The target is the flagellar biosynthesis protein FlgN from Neptuniibacter.

Target sequence: MTEQQLTELNTLLEQGILLLESLNSIYDKELEALSSKDLDRLSDTTQEKMALLNRFHDFTLERVELLKSFGYNTEIGDYGLPDAVEENPSQRVTAEHYVVIKQHLKELQQKNKRNEQAIHRSQQNVTQLLAIVRGHKKQDQLYNKAGSSGLYKAQNRIGKA

Starting minibinder: MSEEEKKYAEAILEKARLMKMFFKALDLYKYVAENYPGEEGSKIEDEIIENMEKIEKKIMSLF

Predicted starting complex, target first:
Amino acid sequence: MTEQQLTELNTLLEQGILLLESLNSIYDKELEALSSKDLDRLSDTTQEKMALLNRFHDFTLERVELLKSFGYNTEIGDYGLPDAVEENPSQRVTAEHYVVIKQHLKELQQKNKRNEQAIHRSQQNVTQLLAIVRGHKKQDQLYNKAGSSGLYKAQNRIGKA
Amino acid sequence: MSEEEKKYAEAILEKARLMKMFFKALDLYKYVAENYPGEEGSKIEDEIIENMEKIEKKIMSLF
């Protein structure tokens, strides 16, 4: 690979790293939206995440096409990246970029699992709120004949979210 | 974006939409329960609870 070809490739890989940094940030914003129960923010963050994932997919295709234009057969691995980092001294900067990219992908996988757990907790909160509402309704039905349900109902309204 | 990633993201968007509907129904339940004691309010509360139950089932069906 010529010096100019390596420069073009490394410039593209740096763009990929910036995309992965943005993705790592958006996964943190997703957790913040889930934790704050801000469902509009969750929707907006998820749409932004989809756009970033599409841009990252385009980056992986651009890398393959760039290498083909240089006359190289491309290695295929996760996200179209090399399965192993080469220790070739003439391509050390390129190899270091791949290490950084793979580390970001590992972090994204960890954050995705974290955020899945947060989504499951949010769903269980909805189920718990429904159970509380149903329990209060059943209790109010038991008291209606005694004439006290109005006061009890007003004092024990569900305010949890 | 892989097909699996797309399906997951679309499910998150739909869950968010359904959860917003659930909380709006909960707010309506609270309003009716606070302002309309008695049998007519109780009937409306039952309808709201039934709607909340349907929404919760849809949320859970999306994973």
């Amino acid at each position: 690979m010529t010096e100019q070809q390596l420069t073009e490739l490394n410039t593209l890989l740096e763009q990929g790293i910036l995309l992965l940094e943005s993705l790592n940030s958006i996964y943190d914003k997703e957790l913040e939206a889930l934790s704050s129960k801000d469902l509009d923010r969750l929707s907006d963050t998820t749409q932004e995440k989809m756009a970033l994932l599409n841009r990252f997919h385009d980056f992986t295709l651009e890398r393959v096409e760039l290498l083909k234009s240089f006359g190289y057969n491309t290695e295929i691995g996760d996200y179209g990246l090399p399965d192993a980092v080469e220790e070739n001294p003439s391509q050390r900067v390129t190899a270091e970029h791949y290490v950084v990219i793979k580390q970001h992908l590992k972090e994204l996988q960890q954050k995705n699992k974290r955020n899945e757990q947060a989504i499951h907790r949010s769903q269980q909160n909805v189920t718990q709120l429904l159970a509380i509402v149903r329990g209060h309704k059943k209790q109010d039905q038991l008291y209606n004949k005694a004439g006290s349900s109005g006061l009890y109902k007003a004092q024990n309204r569900i305010g949890k979210a | 974006m892989s097909e699996e990633e797309k399906k997951y993201a679309e499910a998150i968007l739909e869950k968010a939409r359904l959860m917003k509907m659930f909380f709006k129904a909960l707010d309506l339940y609270k309003y009716v329960a606070e302002n309309y004691p008695g049998e007519e309010g109780s009937k409306i509360e039952d309808e709201i609870i039934e709607n909340m139950e349907k929404i919760e089932k849809k949320i859970m069906s999306l994973f």

All complexes described here are computer models, and the binding outcomes drawn from them are predictions, not measurements.

## K20R

The first variant carries K20R in the binder's first helix, where K20 rests against target L39 and forms a salt bridge with target D40. The modelled interaction gets weaker. Arginine keeps both contacts, so they do not explain the loss, and the starting design stays.

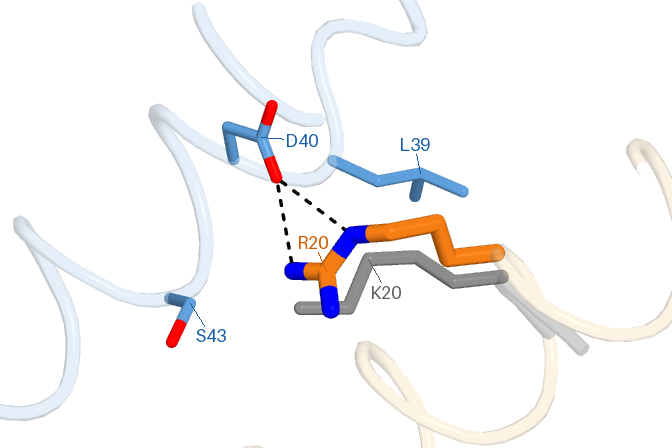
K20R beside target L39, D40 and S43, with the old side chain gray, the new one orange and target residues blue. Dashes in these pictures mark polar contacts in a single prediction; the discussion ignores those that don't recur across predictions.

## M1S

M1S changes the binder's N-terminal loop, where methionine lies against target M50, L53 and N54. This variant has a weaker modelled interaction than the starting design. Serine finds no lasting partner. Binder K6 gains a hydrogen bond to target N54 and binder E10 reaches target M50, but these apparently cannot replace the long nonpolar side chain.

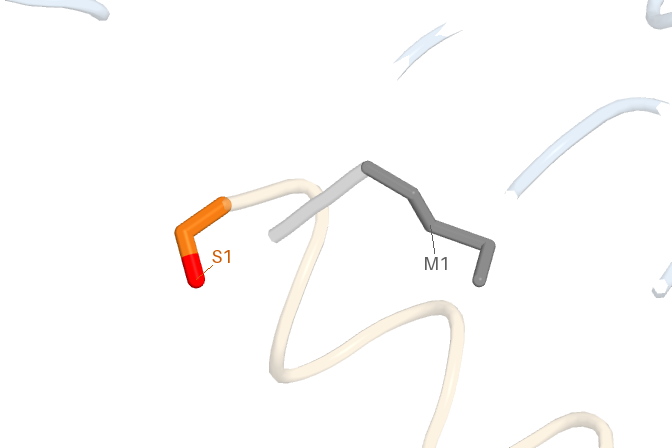
M1S, with the earlier binder overlaid on the variant's pose and no target residue near enough to draw.

## Y8K

In the first helix, Y8K replaces a tyrosine that leans on target E116. The modelled interaction becomes much stronger, making this the best design so far. Lysine forms a salt bridge with E116, and a positive charge probably suits that acidic neighbor better than an aromatic ring does. Elsewhere, binder L13, A16 and E53 gain packing against target M50, L42 and R134, respectively, while binder M1 loses touch with target M50 and N54. The next variants build on Y8K.

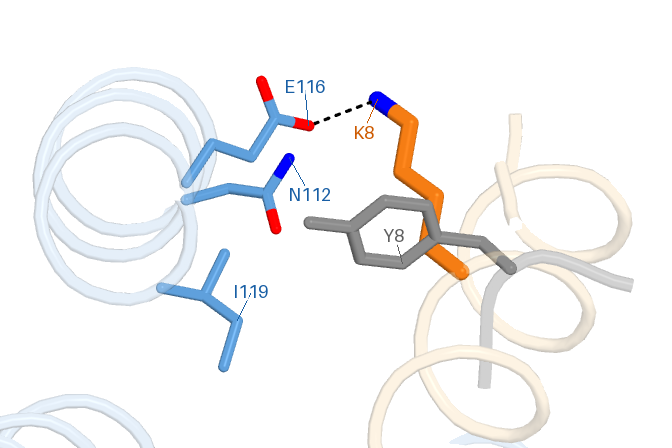
Y8K with target N112, E116 and I119.

## I59Q

Near the end of the binder's second helix, I59 sits against target Q123. With I59Q, the modelled interaction is much weaker than in the best design so far. Glutamine still touches Q123, and a hydrogen bond involving the backbone appears, but binder M19 loses its own contact with that target residue. Isoleucine's nonpolar bulk may hold the local packing together in a way the polar replacement cannot.

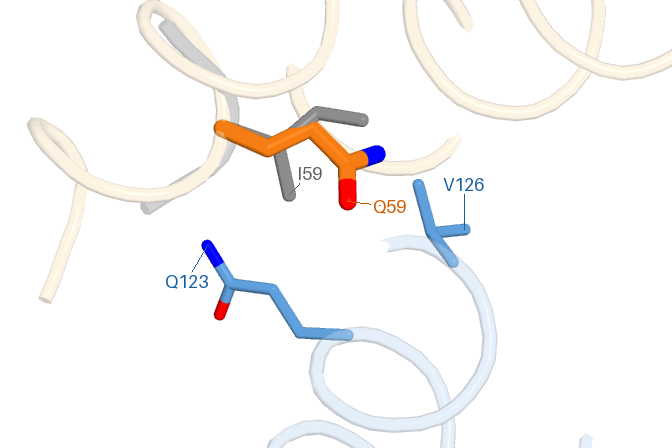
I59Q with target Q123 and V126.

## D46P

D46P falls in the second helix, at an aspartate that forms a salt bridge with target K137. The modelled interaction weakens sharply. Proline touches K137 without pairing with its charge, and binder S42 loses its hydrogen bonding to the same lysine. Proline also lacks the backbone NH that a helix relies on, so distortion may add to the cost of the lost charge.

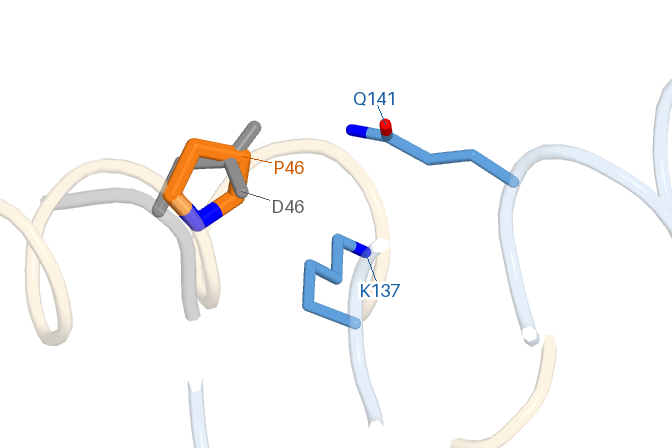
D46P with target K137 and Q141.

## E53S

Binder E53, in the second helix, lies against target L130 and R134 and forms a salt bridge with the arginine. E53S leaves the modelled interaction far weaker. The binder adopts a different pose, with serine hydrogen bonding to target N112 and touching target E116. The bridge to R134 probably helps fix the original placement, and a short, neutral side chain cannot supply it.

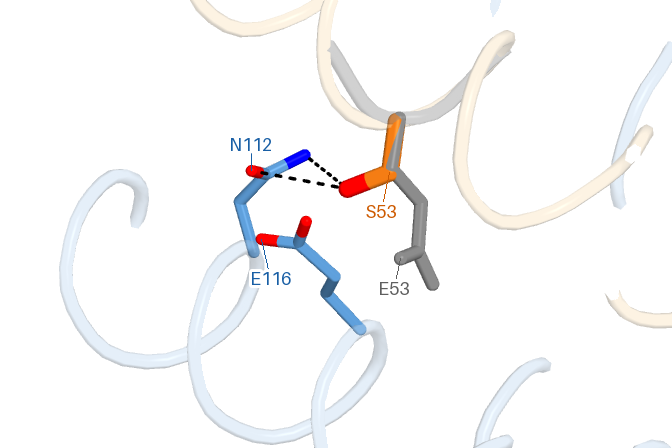
E53S near target N112 and E116, with the earlier binder overlaid on the variant's pose.

## E5Q

E5Q removes a negative charge early in the first helix, where E5 hydrogen bonds to target N112 in the best design so far. The modelled interaction stays about the same. Glutamine only grazes target Y27 and L53, which suggests that the bond to N112 contributes little. The mutation is not kept.

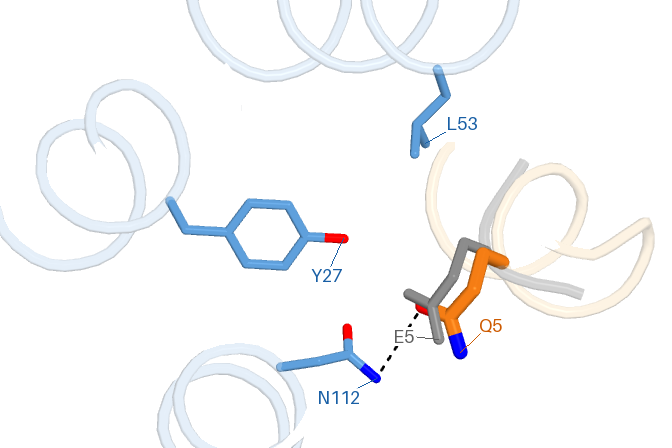
E5Q with target Y27, L53 and N112.

## E5A

At the same position, E5A trims the glutamate that bonds to target N112 down to a methyl group. The modelled interaction is essentially unchanged. Alanine makes contact with target L53. Since both glutamine and alanine are tolerated, this position seems to need neither charge nor length. E5 stays in place.

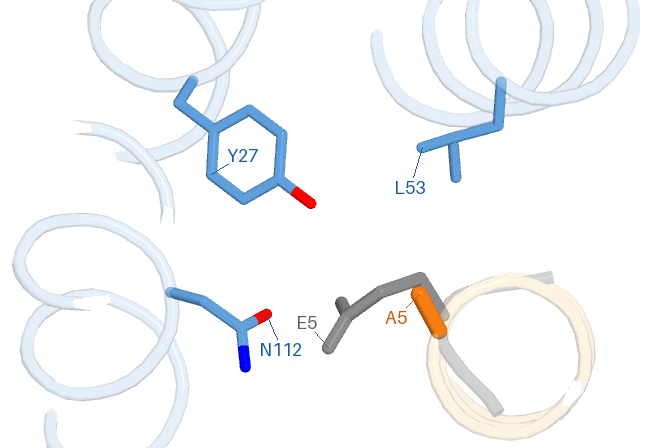
E5A with target Y27, L53 and N112.

## M52R

M52R alters a second-helix methionine that only brushes target L130 and V133. A much weaker modelled interaction results, and the binder cannot be placed on the target with confidence. There are therefore no reliable new contacts to interpret. One possibility is that a charged side chain fits poorly beside this hydrophobic patch or disturbs the binder's own core.

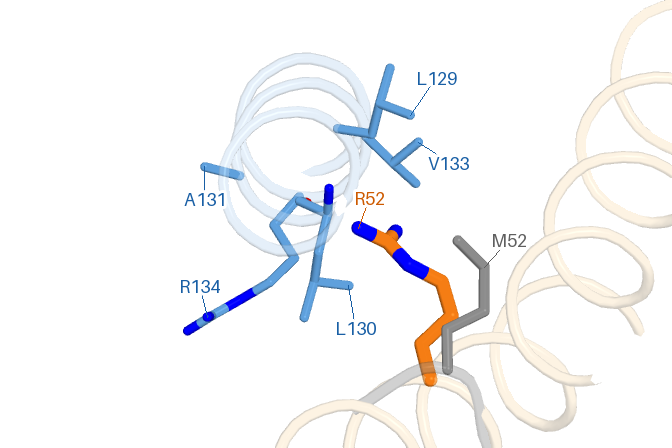
M52R overlaid on the earlier design's pose, with target L129, L130, A131, V133 and R134.

## E56L

Further along the second helix, E56 touches target V126 and L130 and hydrogen bonds to target T127. E56L makes the modelled interaction much weaker. Leucine rests against T127 and L130 but gives up the hydrogen bond and the V126 contact, and binder F22 loses target L129. A new salt bridge from binder E45 to target R157 does not make up the difference. Glutamate likely fits because its carbon chain can pack while its tip accepts a hydrogen bond.

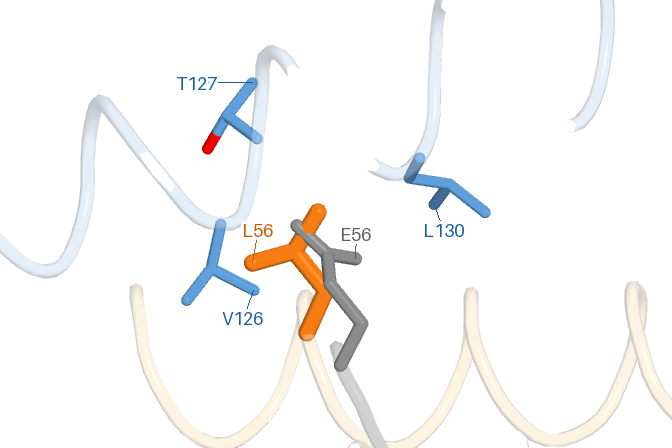
E56L with target V126, T127 and L130.

## E53L

E53L puts a hydrophobic residue in place of the glutamate that touches target L130 and pairs with target R134. The modelled interaction drops steeply. The pose changes, bringing leucine against target N115 and E116, with a backbone hydrogen bond to target N112. Leucine is much bulkier than serine yet fares similarly, which points to the missing negative charge as the likely shared cause.

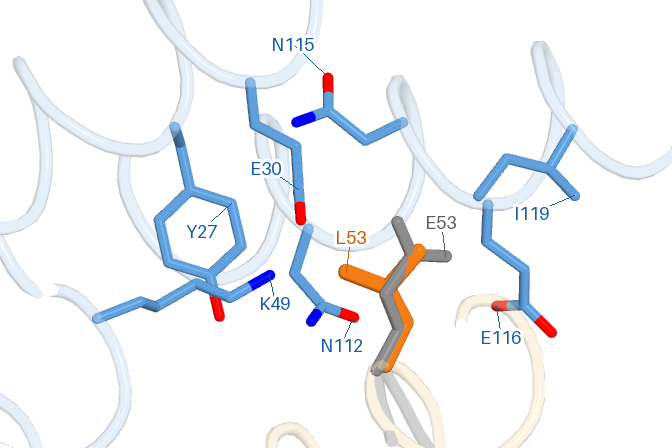
E53L with target Y27, E30, K49, N112, N115, E116 and I119, the earlier binder overlaid on the variant's pose.

## K15N

K15N shortens a first-helix lysine that both lies along target Q123 and hydrogen bonds to it. Compared with the best design so far, the modelled interaction is weaker. Asparagine retains the hydrogen bond but not the packing, and binder I12 loses target L42. Although binder M19, I59 and F63 gain contacts, the lysine's long carbon chain seems to be worth more.

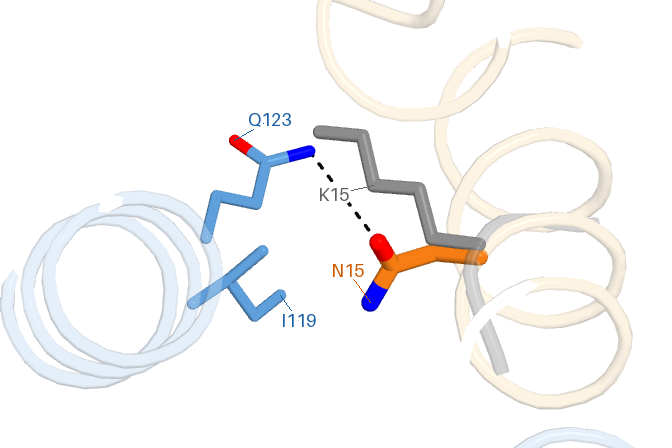
K15N with target I119 and Q123.

## M60N

Toward the binder's C-terminus, M60 in the second helix also touches target Q123. M60N has no clear effect on the modelled interaction. Asparagine hydrogen bonds to target Q123 and T127, so polar contacts may roughly offset the lost packing. The mutation is not carried forward.

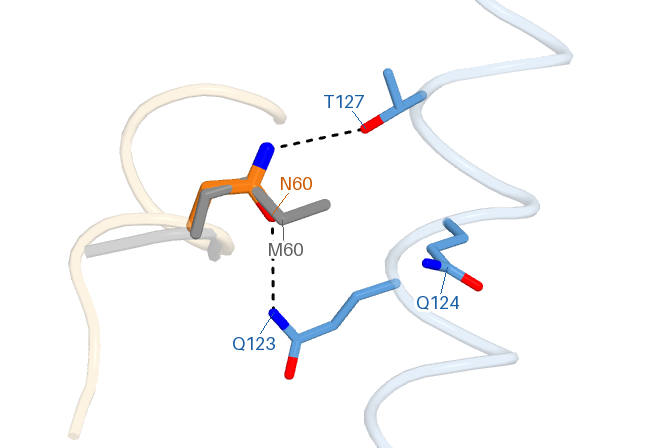
M60N with target Q123, Q124 and T127.

## I59V

I59V takes a single carbon from the binder isoleucine that sits against target Q123. The modelled interaction gets much weaker. Valine still reaches Q123, but binder M19 trades its contact with that residue for one with target V126. M19 also lost Q123 in the I59Q variant, so isoleucine's exact size and shape may support the packing around it. Being nonpolar appears not to be enough.

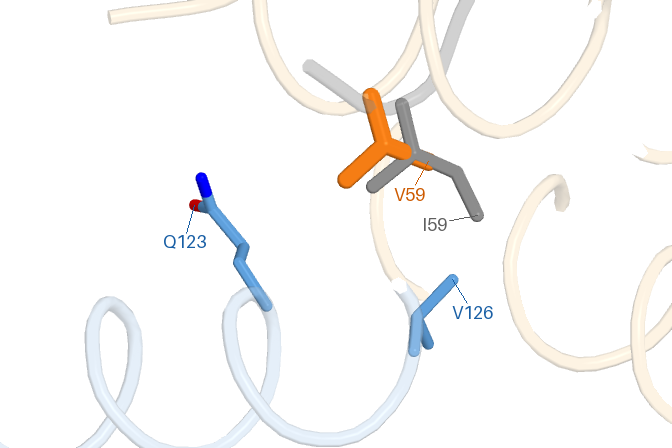
I59V with target Q123 and V126.

## F22V

In the first helix, F22 covers a hydrophobic patch formed by target V126, L129 and L130. Shrinking it with F22V greatly weakens the modelled interaction. Valine only skims V126 and L130. In addition, binder E53 loses packing against target L130 and R134, and binder E56 loses target V126. The large ring probably both fills the patch and helps seat the neighboring helix.

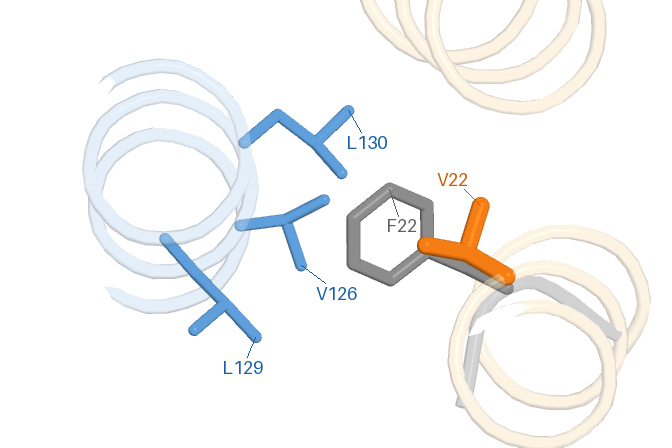
F22V with target V126, L129 and L130.

## A9N

A9N enlarges a first-helix alanine that touches target M50. The modelled interaction grows stronger, and this variant, which also carries Y8K, becomes the best design so far. Asparagine keeps the M50 contact and adds a hydrogen bond to target K49, the likely source of the gain. Binder M1 also returns to target M50, while binder L13 leaves it and binder E53 loses packing against target R134 but keeps its salt bridge.

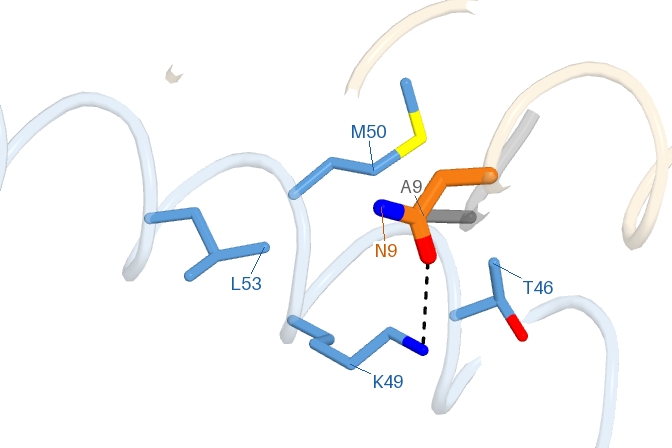
A9N with target T46, K49, M50 and L53.

## I59R

On the design carrying Y8K+A9N, I59R places a long, charged side chain where isoleucine meets target Q123. The modelled interaction is far weaker, and no trustworthy placement of the binder emerges, so contacts cannot explain the result. With glutamine and valine also unfavorable, the position seems to depend on both the shape and the nonpolar character of isoleucine.

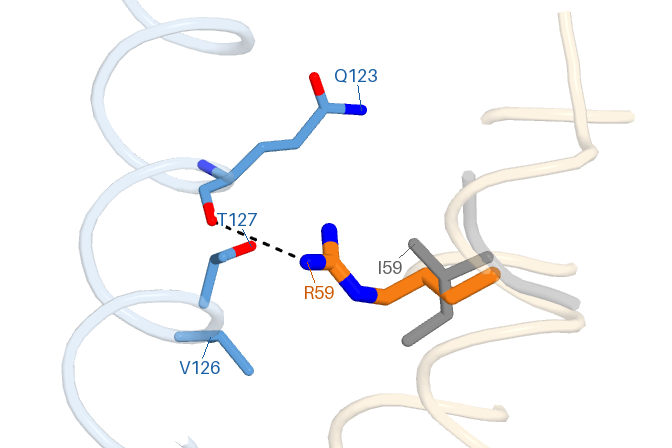
I59R with target Q123, V126 and T127.

## The resulting design

The best design overall carries Y8K+A9N. Its modelled interaction is much stronger than that of the starting design, and its interface is predicted with confidence.

Final sequence: MSEEEKKKNEAILEKARLMKMFFKALDLYKYVAENYPGEEGSKIEDEIIENMEKIEKKIMSLF

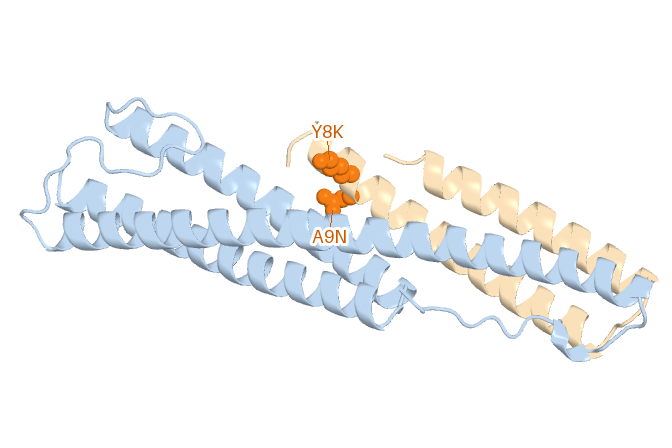
The whole final complex, with the target pale blue, the binder pale orange and the side chains that differ from the start as orange spheres.

## What the predictions favor

Against FlgN, the predictions favor matching the target's charges: a lysine at binder position 8 for target E116, and acidic residues at binder positions 53 and 46 for target R134 and K137. The evidence at 46 is less direct, because proline may also disturb the helix. At binder position 20, lysine is preferred to arginine beside target D40.

Nonpolar contacts call for the right size and shape. The models favor the large ring of binder F22 over target V126, L129 and L130, isoleucine at binder position 59 beside target Q123, and methionine at binder position 1 near target M50 and L53. Where packing and hydrogen bonding are both available, they favor side chains that do both: binder N9 at target M50 and K49, binder K15 at target Q123, and binder E56 at target V126, L130 and T127.

Binder positions 5 and 60 tolerate the mutations tried, without predicted gain. The predictions argue against shrinking binder M1, K15, F22 or I59, neutralizing binder E53, replacing binder E56 with leucine, putting proline at binder position 46, or introducing arginine at binder position 52 or a polar or charged side chain at 59.